Scientist: The target is the glutaredoxin domain of zebrafish Glutaredoxin 3: NQRLKRLINAAPCMLFMKGSPQEPRCGFSRQIIQILKDHNVQYSSFDILSDEEVRQGLKTYSNWPTYPQVYVSGELIGGLDIVKELVESGELENTFPKTVSLE

The starting nanobody, numbered sequentially like the target, is: QLQLVESGGGLVQAGGSMRLSCAASGTFVIAGMGWHRQAPGKQRELVARILVVVTLYDDSVKGRFTISRDNTKNTVYLQMNSLKVEDTAVYYCAAKAIPPDSDDESYPYYWGQGTQVTVSS

The two are predicted to dock like this:
Amino acid sequence: NQRLKRLINAAPCMLFMKGSPQEPRCGFSRQIIQILKDHNVQYSSFDILSDEEVRQGLKTYSNWPTYPQVYVSGELIGGLDIVKELVESGELENTFPKTVSLE
Amino acid sequence: QLQLVESGGGLVQAGGSMRLSCAASGTFVIAGMGWHRQAPGKQRELVARILVVVTLYDDSVKGRFTISRDNTKNTVYLQMNSLKVEDTAVYYCAAKAIPPDSDDESYPYYWGQGTQVTVSS
């Protein structure tokens, strides 16, 4: 699906979540946002509750049935449990881009 | 339930090599797989773990052990080289798996029954 691929690649780090960073609509989405904030990860988000085609389509496209889903450079990293494991292992900063912008 | 089937253990001389396999069966999406080991009288400890894009190793096995995954078969392998007597342990496969048609997060680890690896001097 070309639309799903464009959304996944819309930013260096894309988070597909229930709700928005300002108003998360699920505890799992709230937790992953806090982790990303605590580690200064720059990301853009998409509220899958706002678009049922995206919500169902990404499950099939990525073969990953749950939300949140986080992508870096178009590649699925995983959901909340994976991000938690990256924190515990010290690998989170090696996996996600730091705050870097083109000047 | 998810079933993990381990194979490949046995007896090997120090300095030798051995390859363990663990196949996951069922319709689960496998979020991560890995190996732990438990030597007699010790606690179970992580050996190696493979996530979607990251691999992790215990410091005692770095450079000697390599974990790999065949996503088409939901199988993880542990290649163990330069084996030492202190690597003797029961090796357990572990996986974190997401049931089909799930819309929720946070699933427990699933464990295999273990396979004995014995390294003789």

Colleague: The structures are computed, so every binding effect is a prediction rather than a measurement.

Scientist: Binder V54 rests against target L86 and E91, P99 grazes target P65, and P100 and D101 lack steady contacts. Do V54T, P99L, P100V and D101Y disrupt association?

Colleague: No, predicted association is about the same, so the starting design remains our template, the best so far. T54 keeps target L86 but loses E91. The other three hardly reach the target, which may explain the tolerance.

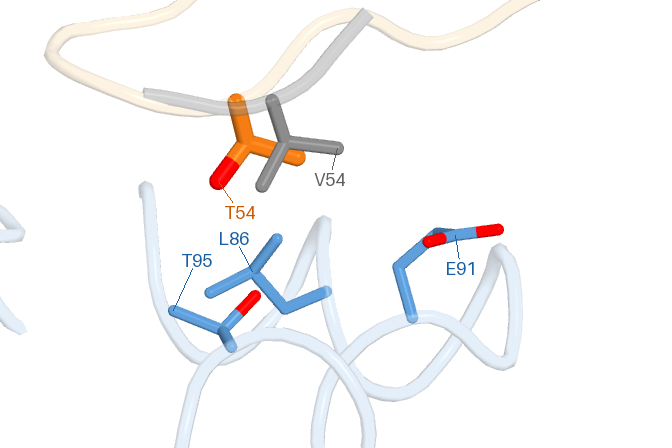
V54T beside target L86, E91 and T95, with the old side chain gray, the new one orange and target residues blue. Each close-up shows one of several predicted models, with close polar atoms joined by dashes; some don't hold up in repeat predictions, and the text doesn't count them.

Scientist: Binder S102 skims target P65 and T66, and Y107's backbone hydrogen-bonds to target D81. Do S102A and Y107F impair binding?

Colleague: No, they improve predicted binding, and this candidate becomes the template. Both positions keep their contacts, so the hydroxyls seem dispensable. Binder Y109 gains packing and a hydrogen bond with target E85, a possible indirect benefit.

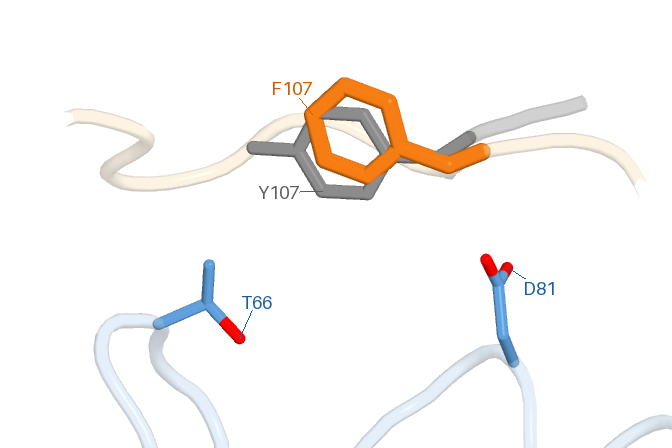
Y107F with target T66 and D81.

Scientist: Binder D104 lies against target F28, while S106 brushes target F28 and D81. Do D104E and S106D leave the target bound more firmly?

Colleague: No, about as firmly in the model, so the template stays. E104 forms a salt bridge with target K18, but D106 brings negative charge near target D81. Attraction and repulsion may cancel.

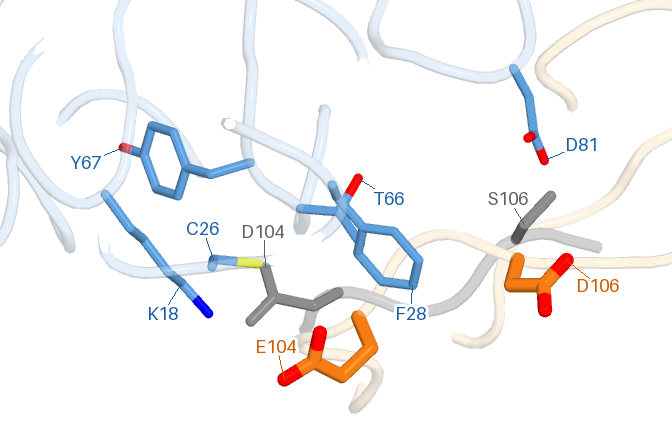
D104E and S106D with target K18, F28 and D81.

Scientist: Binder L56 contacts target S89 and E91. Is weaker binding predicted for L56I, paired with D104E?

Colleague: No, comparable binding is expected, and the template stands. I56 retains only target S89, and E104 loosens its contact with target F28. Binder E105 gains a salt bridge to target K18, perhaps compensating.

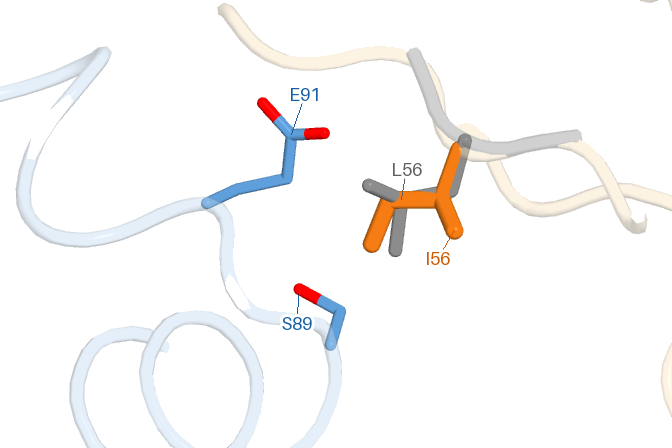
L56I with target S89 and E91.

Scientist: The binder's own F28 has no steady contact, while I98 sits against target W64 and P65. Do F28L and I98M, together with L56I and D104E, disrupt association?

Colleague: No, predicted association is slightly promoted, and all four enter the template. Flexible M98 also reaches target T66, binder F107 meets target W64, and binder E105 hydrogen-bonds to the backbone of target L80 and D81. Binder F107 and Y109 lose their hydrogen bonds, however. Methionine may fit better, but its effect isn't isolated.

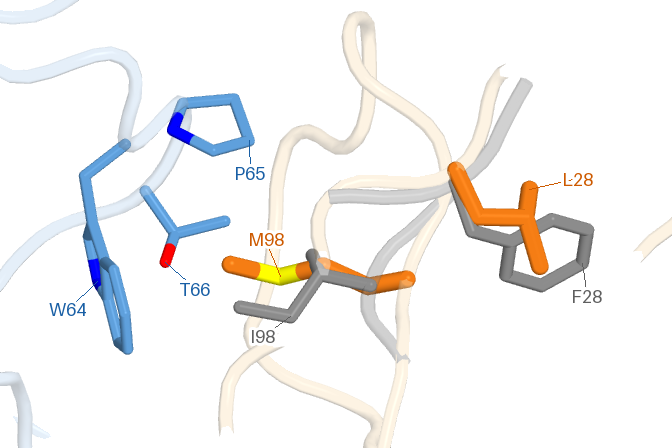
I98M and F28L with target W64, P65 and T66.

Scientist: Binder M98 now covers target W64, P65 and T66, and D103 forms a salt bridge with target R55. Do M98F and D103E impair binding?

Colleague: No, predicted binding is left intact, without displacing the template. The longer E103 pairs with target K18, R55 and K59, but F98 keeps only target W64, which binder F107 loses. Better charge pairing may offset poorer packing.

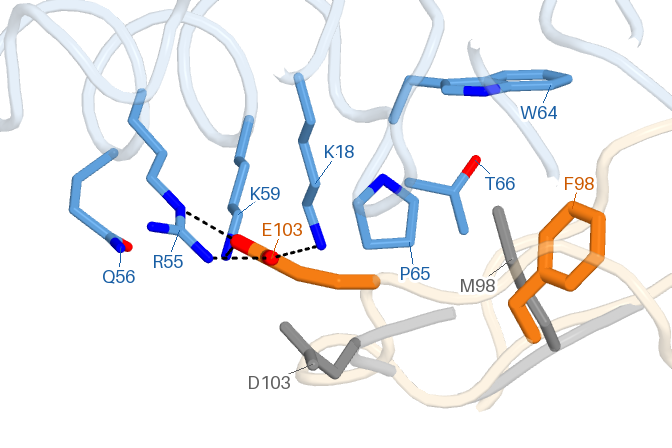
D103E and M98F with target K18, R55, K59 and W64.

Scientist: Binder A102 grazes target P65 and T66. E105 contacts target F28, G79 and L80, besides its bonds to the backbone. With A102W and E105M, is the target held more firmly?

Colleague: No, less firmly, by prediction, so neither is kept. W102 adds bulk but little contact. M105 reaches target P68 but cannot keep glutamate's hydrogen bonds, and binder M98 loses target W64. Either mutation could be unsettling CDR3.

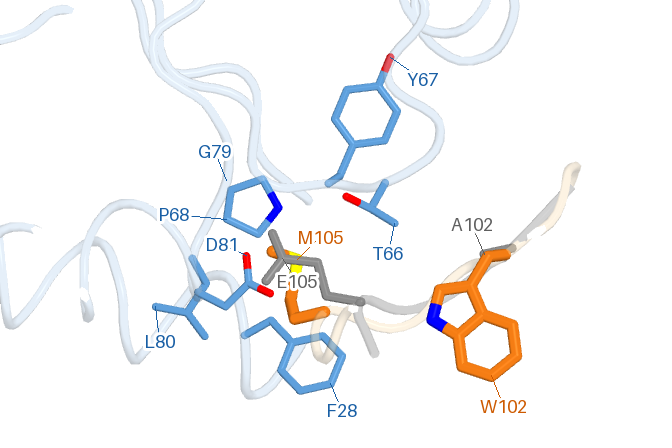
E105M and A102W with target F28, P68, L80 and D81.

Scientist: In CDR2, L51 touches target I82 and E85, and V53 touches target E75. Would one expect L51I with V53K to bind less well?

Colleague: Yes, weaker binding is predicted. K53 gains a salt bridge to target E75, and I51 trades target E85 for W64. But the pose shifts, and binder A31 and V52 lose W64, which may outweigh the new charge pair.

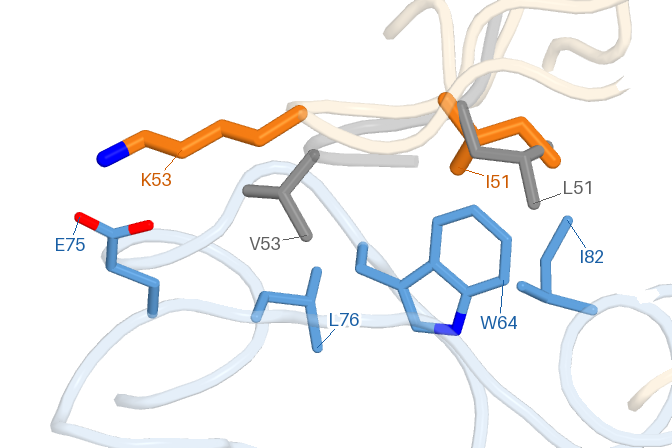
L51I and V53K with target W64, E75 and I82, the old binder overlaid on the new pose.

Scientist: Binder L28 has no steady partner, while M98 spans target W64 to T66. Do L28D and M98F disrupt association?

Colleague: Yes, predicted association is weakened. F98 again retains only target W64, and binder F107 again loses it. The rigid ring may fit poorly, though D28, still without steady contact, could contribute.

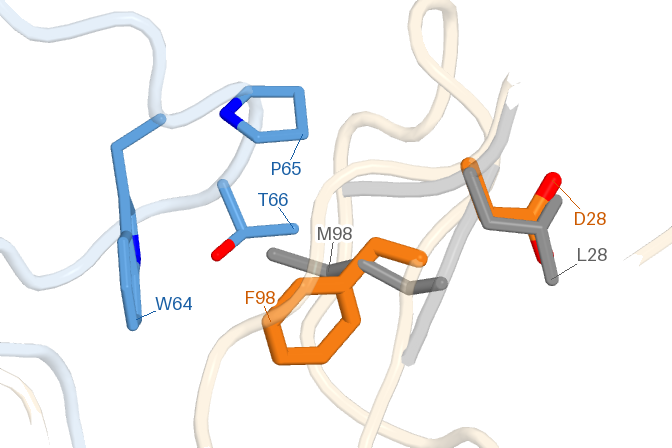
M98F and L28D with target W64, P65 and T66.

Scientist: Binder T55 makes no lasting contact, and D103 pairs with target R55. Do T55P and D103E impair binding?

Colleague: No, they improve modelled binding, giving a new template. P55 only brushes target E91, while E103 loses the salt bridge and skims target T66. Binder V52 gains target I82, but the contacts explain little. Proline may steady CDR2.

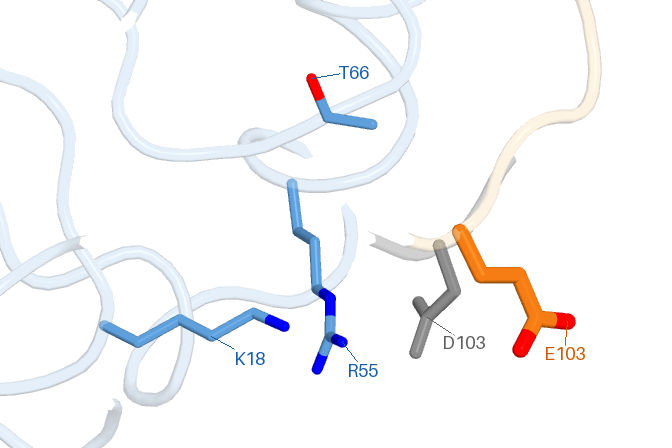
D103E with target K18, R55 and T66.

Scientist: Binder V54 rests on target L86, and D101 grazes target P65. I'm curious whether V54W and D101M make the hold firmer.

Colleague: No, it is predicted to be far less firm. No reliable pose emerges, so the new contacts are unknown. Since threonine was tolerated at 54, tryptophan may simply be too large against that target helix.

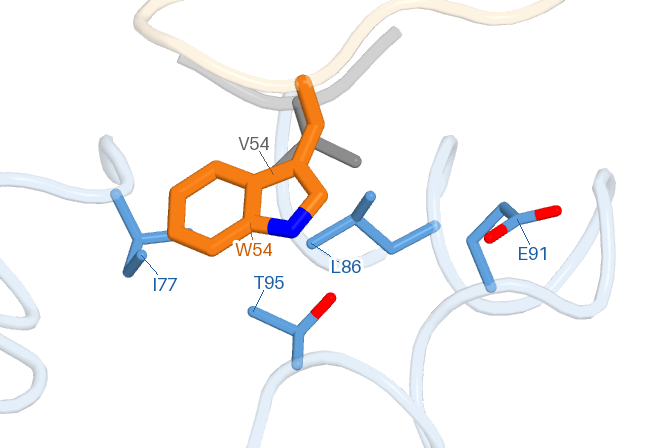
V54W with target I77, L86, E91 and T95.

Scientist: Binder E103 skims target T66, while E105 contacts target F28, T66, G79 and L80 and bonds to the backbone. Is weaker binding predicted with E103Q and E105A?

Colleague: No, comparable binding is expected, and the template is unchanged. A105 still touches target F28 and L80, and binder F107's backbone regains its bond to target D81. Glutamate's hydrogen bonds thus seem dispensable, so their loss alone probably doesn't explain the earlier E105M candidate.

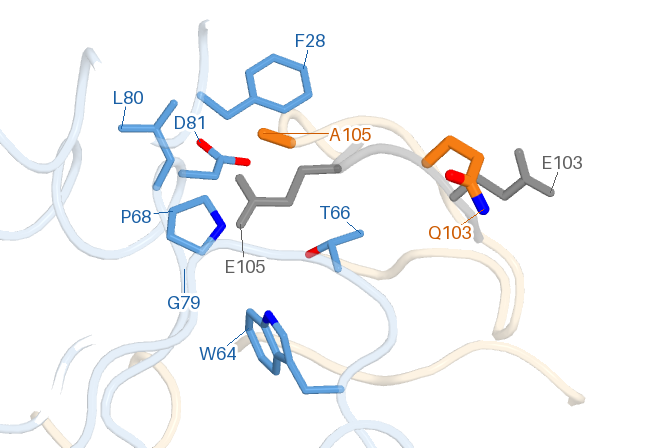
E105A and E103Q with target F28, T66, L80 and D81.

Scientist: With binder V53 against target E75, and E105 bonded to the backbone of target L80 and D81, do V53Y and E105M disrupt association?

Colleague: Yes, predicted association is severely disrupted. Y53 hydrogen-bonds to target E75 and M105 reaches target P68, but binder V52 loses target I77 and I82, and binder M98 loses target W64. Bulkier hydrophobic groups may pry that packing apart.

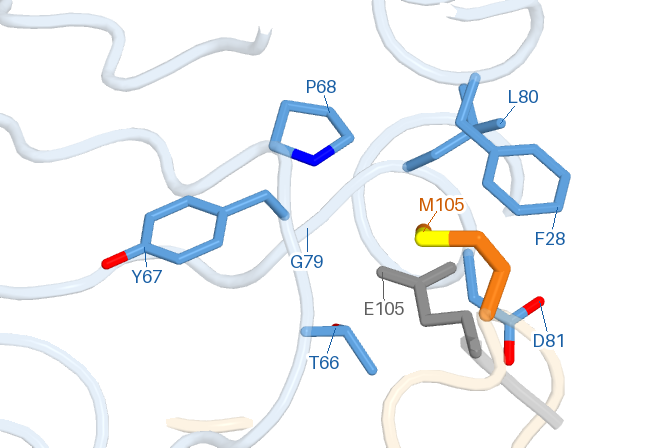
E105M with target F28, P68, L80 and D81.

Scientist: Binder I56 touches target S89, and M98 touches target W64 and P65. Do I56L and M98F impair binding?

Colleague: Yes, predicted binding is greatly impaired, although L56 adds target E91 and F98 adds target T66. Binder V29, V52 and F107 lose target P65, I82 and W64, respectively. Earlier templates carried L56, so I suspect the phenylalanine of disturbing its neighbours.

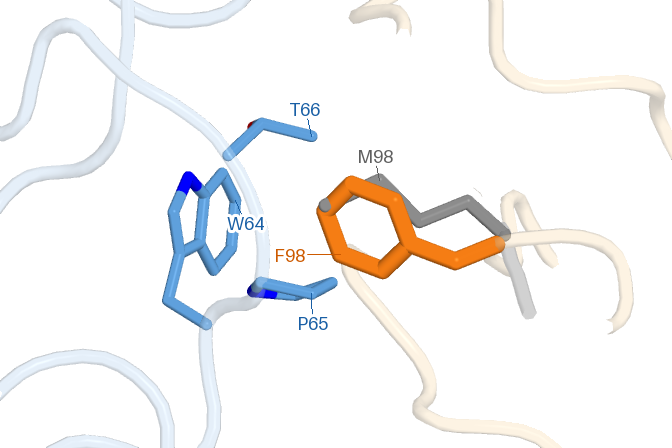
M98F with target W64, P65 and T66.

Scientist: Binder I30 lightly touches target W64, and V54 sits on target L86. Do I30N and V54W leave the target bound more firmly?

Colleague: No, far less firmly in the prediction, with no dependable pose. Both V54W candidates behave this way, supporting a size limit, though neither tests it alone.

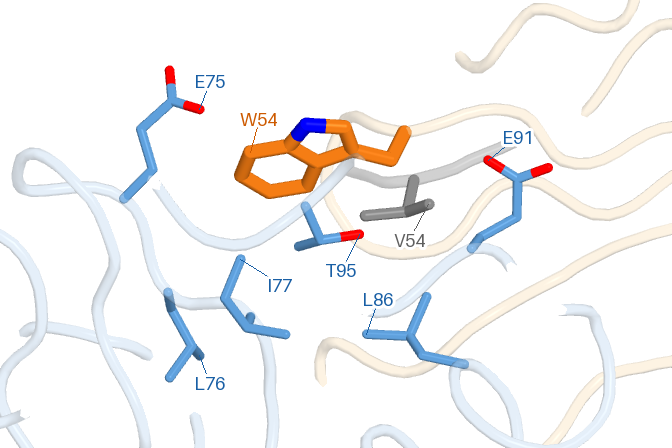
V54W with target I77, L86 and E91.

Scientist: Neither binder G32 nor P108 contacts the target steadily. Would one expect G32A with P108D to bind less well than the template?

Colleague: No, one would expect better binding, and both are kept. Neither new residue makes steady contact, so the interface offers no explanation. An effect on loop shape is possible.

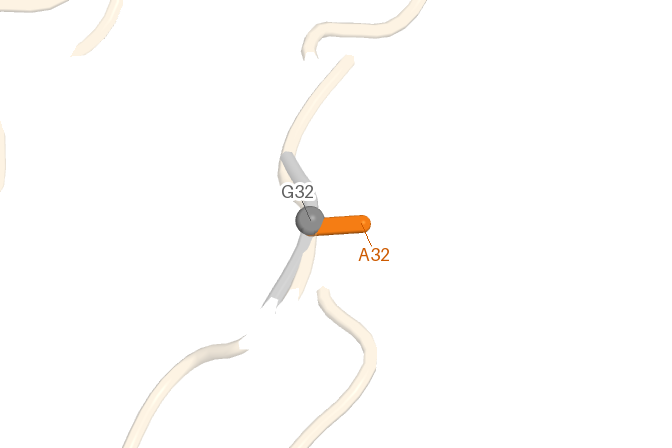
G32A, with no target residue near enough to draw.

Scientist: Which design is best overall?

Colleague: That candidate, carrying F28L, G32A, T55P, L56I, I98M, S102A, D103E, D104E, Y107F and P108D. It is predicted to bind far better than the start, with moderate confidence in its interface: QLQLVESGGGLVQAGGSMRLSCAASGTLVIAAMGWHRQAPGKQRELVARILVVVPIYDDSVKGRFTISRDNTKNTVYLQMNSLKVEDTAVYYCAAKAMPPDAEEESFDYYWGQGTQVTVSS

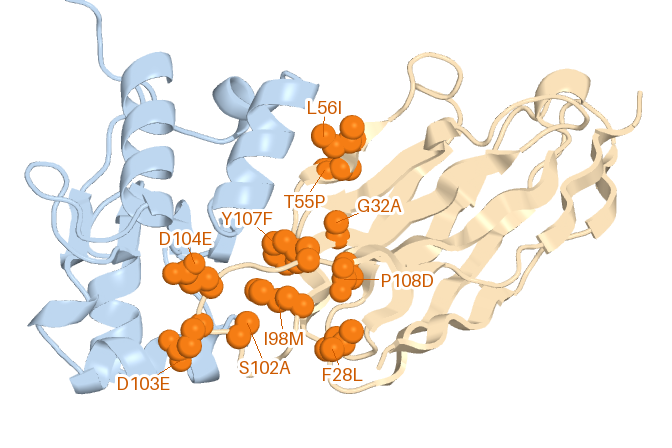
The final complex, with the target pale blue, the binder pale orange and mutated side chains as orange spheres.

Scientist: What does this target want from a binder?

Colleague: The predictions favor hydrophobic cover over target W64 and P65, from binder V29, A31, flexible M98 and aromatic F107. They favor modest aliphatic side chains at binder 51, 52 and 54, against the patch formed by target I77, I82 and L86. Positive binder R49 and K96 meet the acidic pair of target D81 and E85, while binder E103 pairs with target K59. Binder 105 accepts glutamate or alanine beside target F28 and L80.

They also favor keeping T55P with D103E, and G32A with P108D. They disfavor tryptophan at binder 54, phenylalanine at 98, methionine at 105 and large residues at 53, though each appears only alongside other mutations. A new polar contact seems a poor trade for established hydrophobic packing.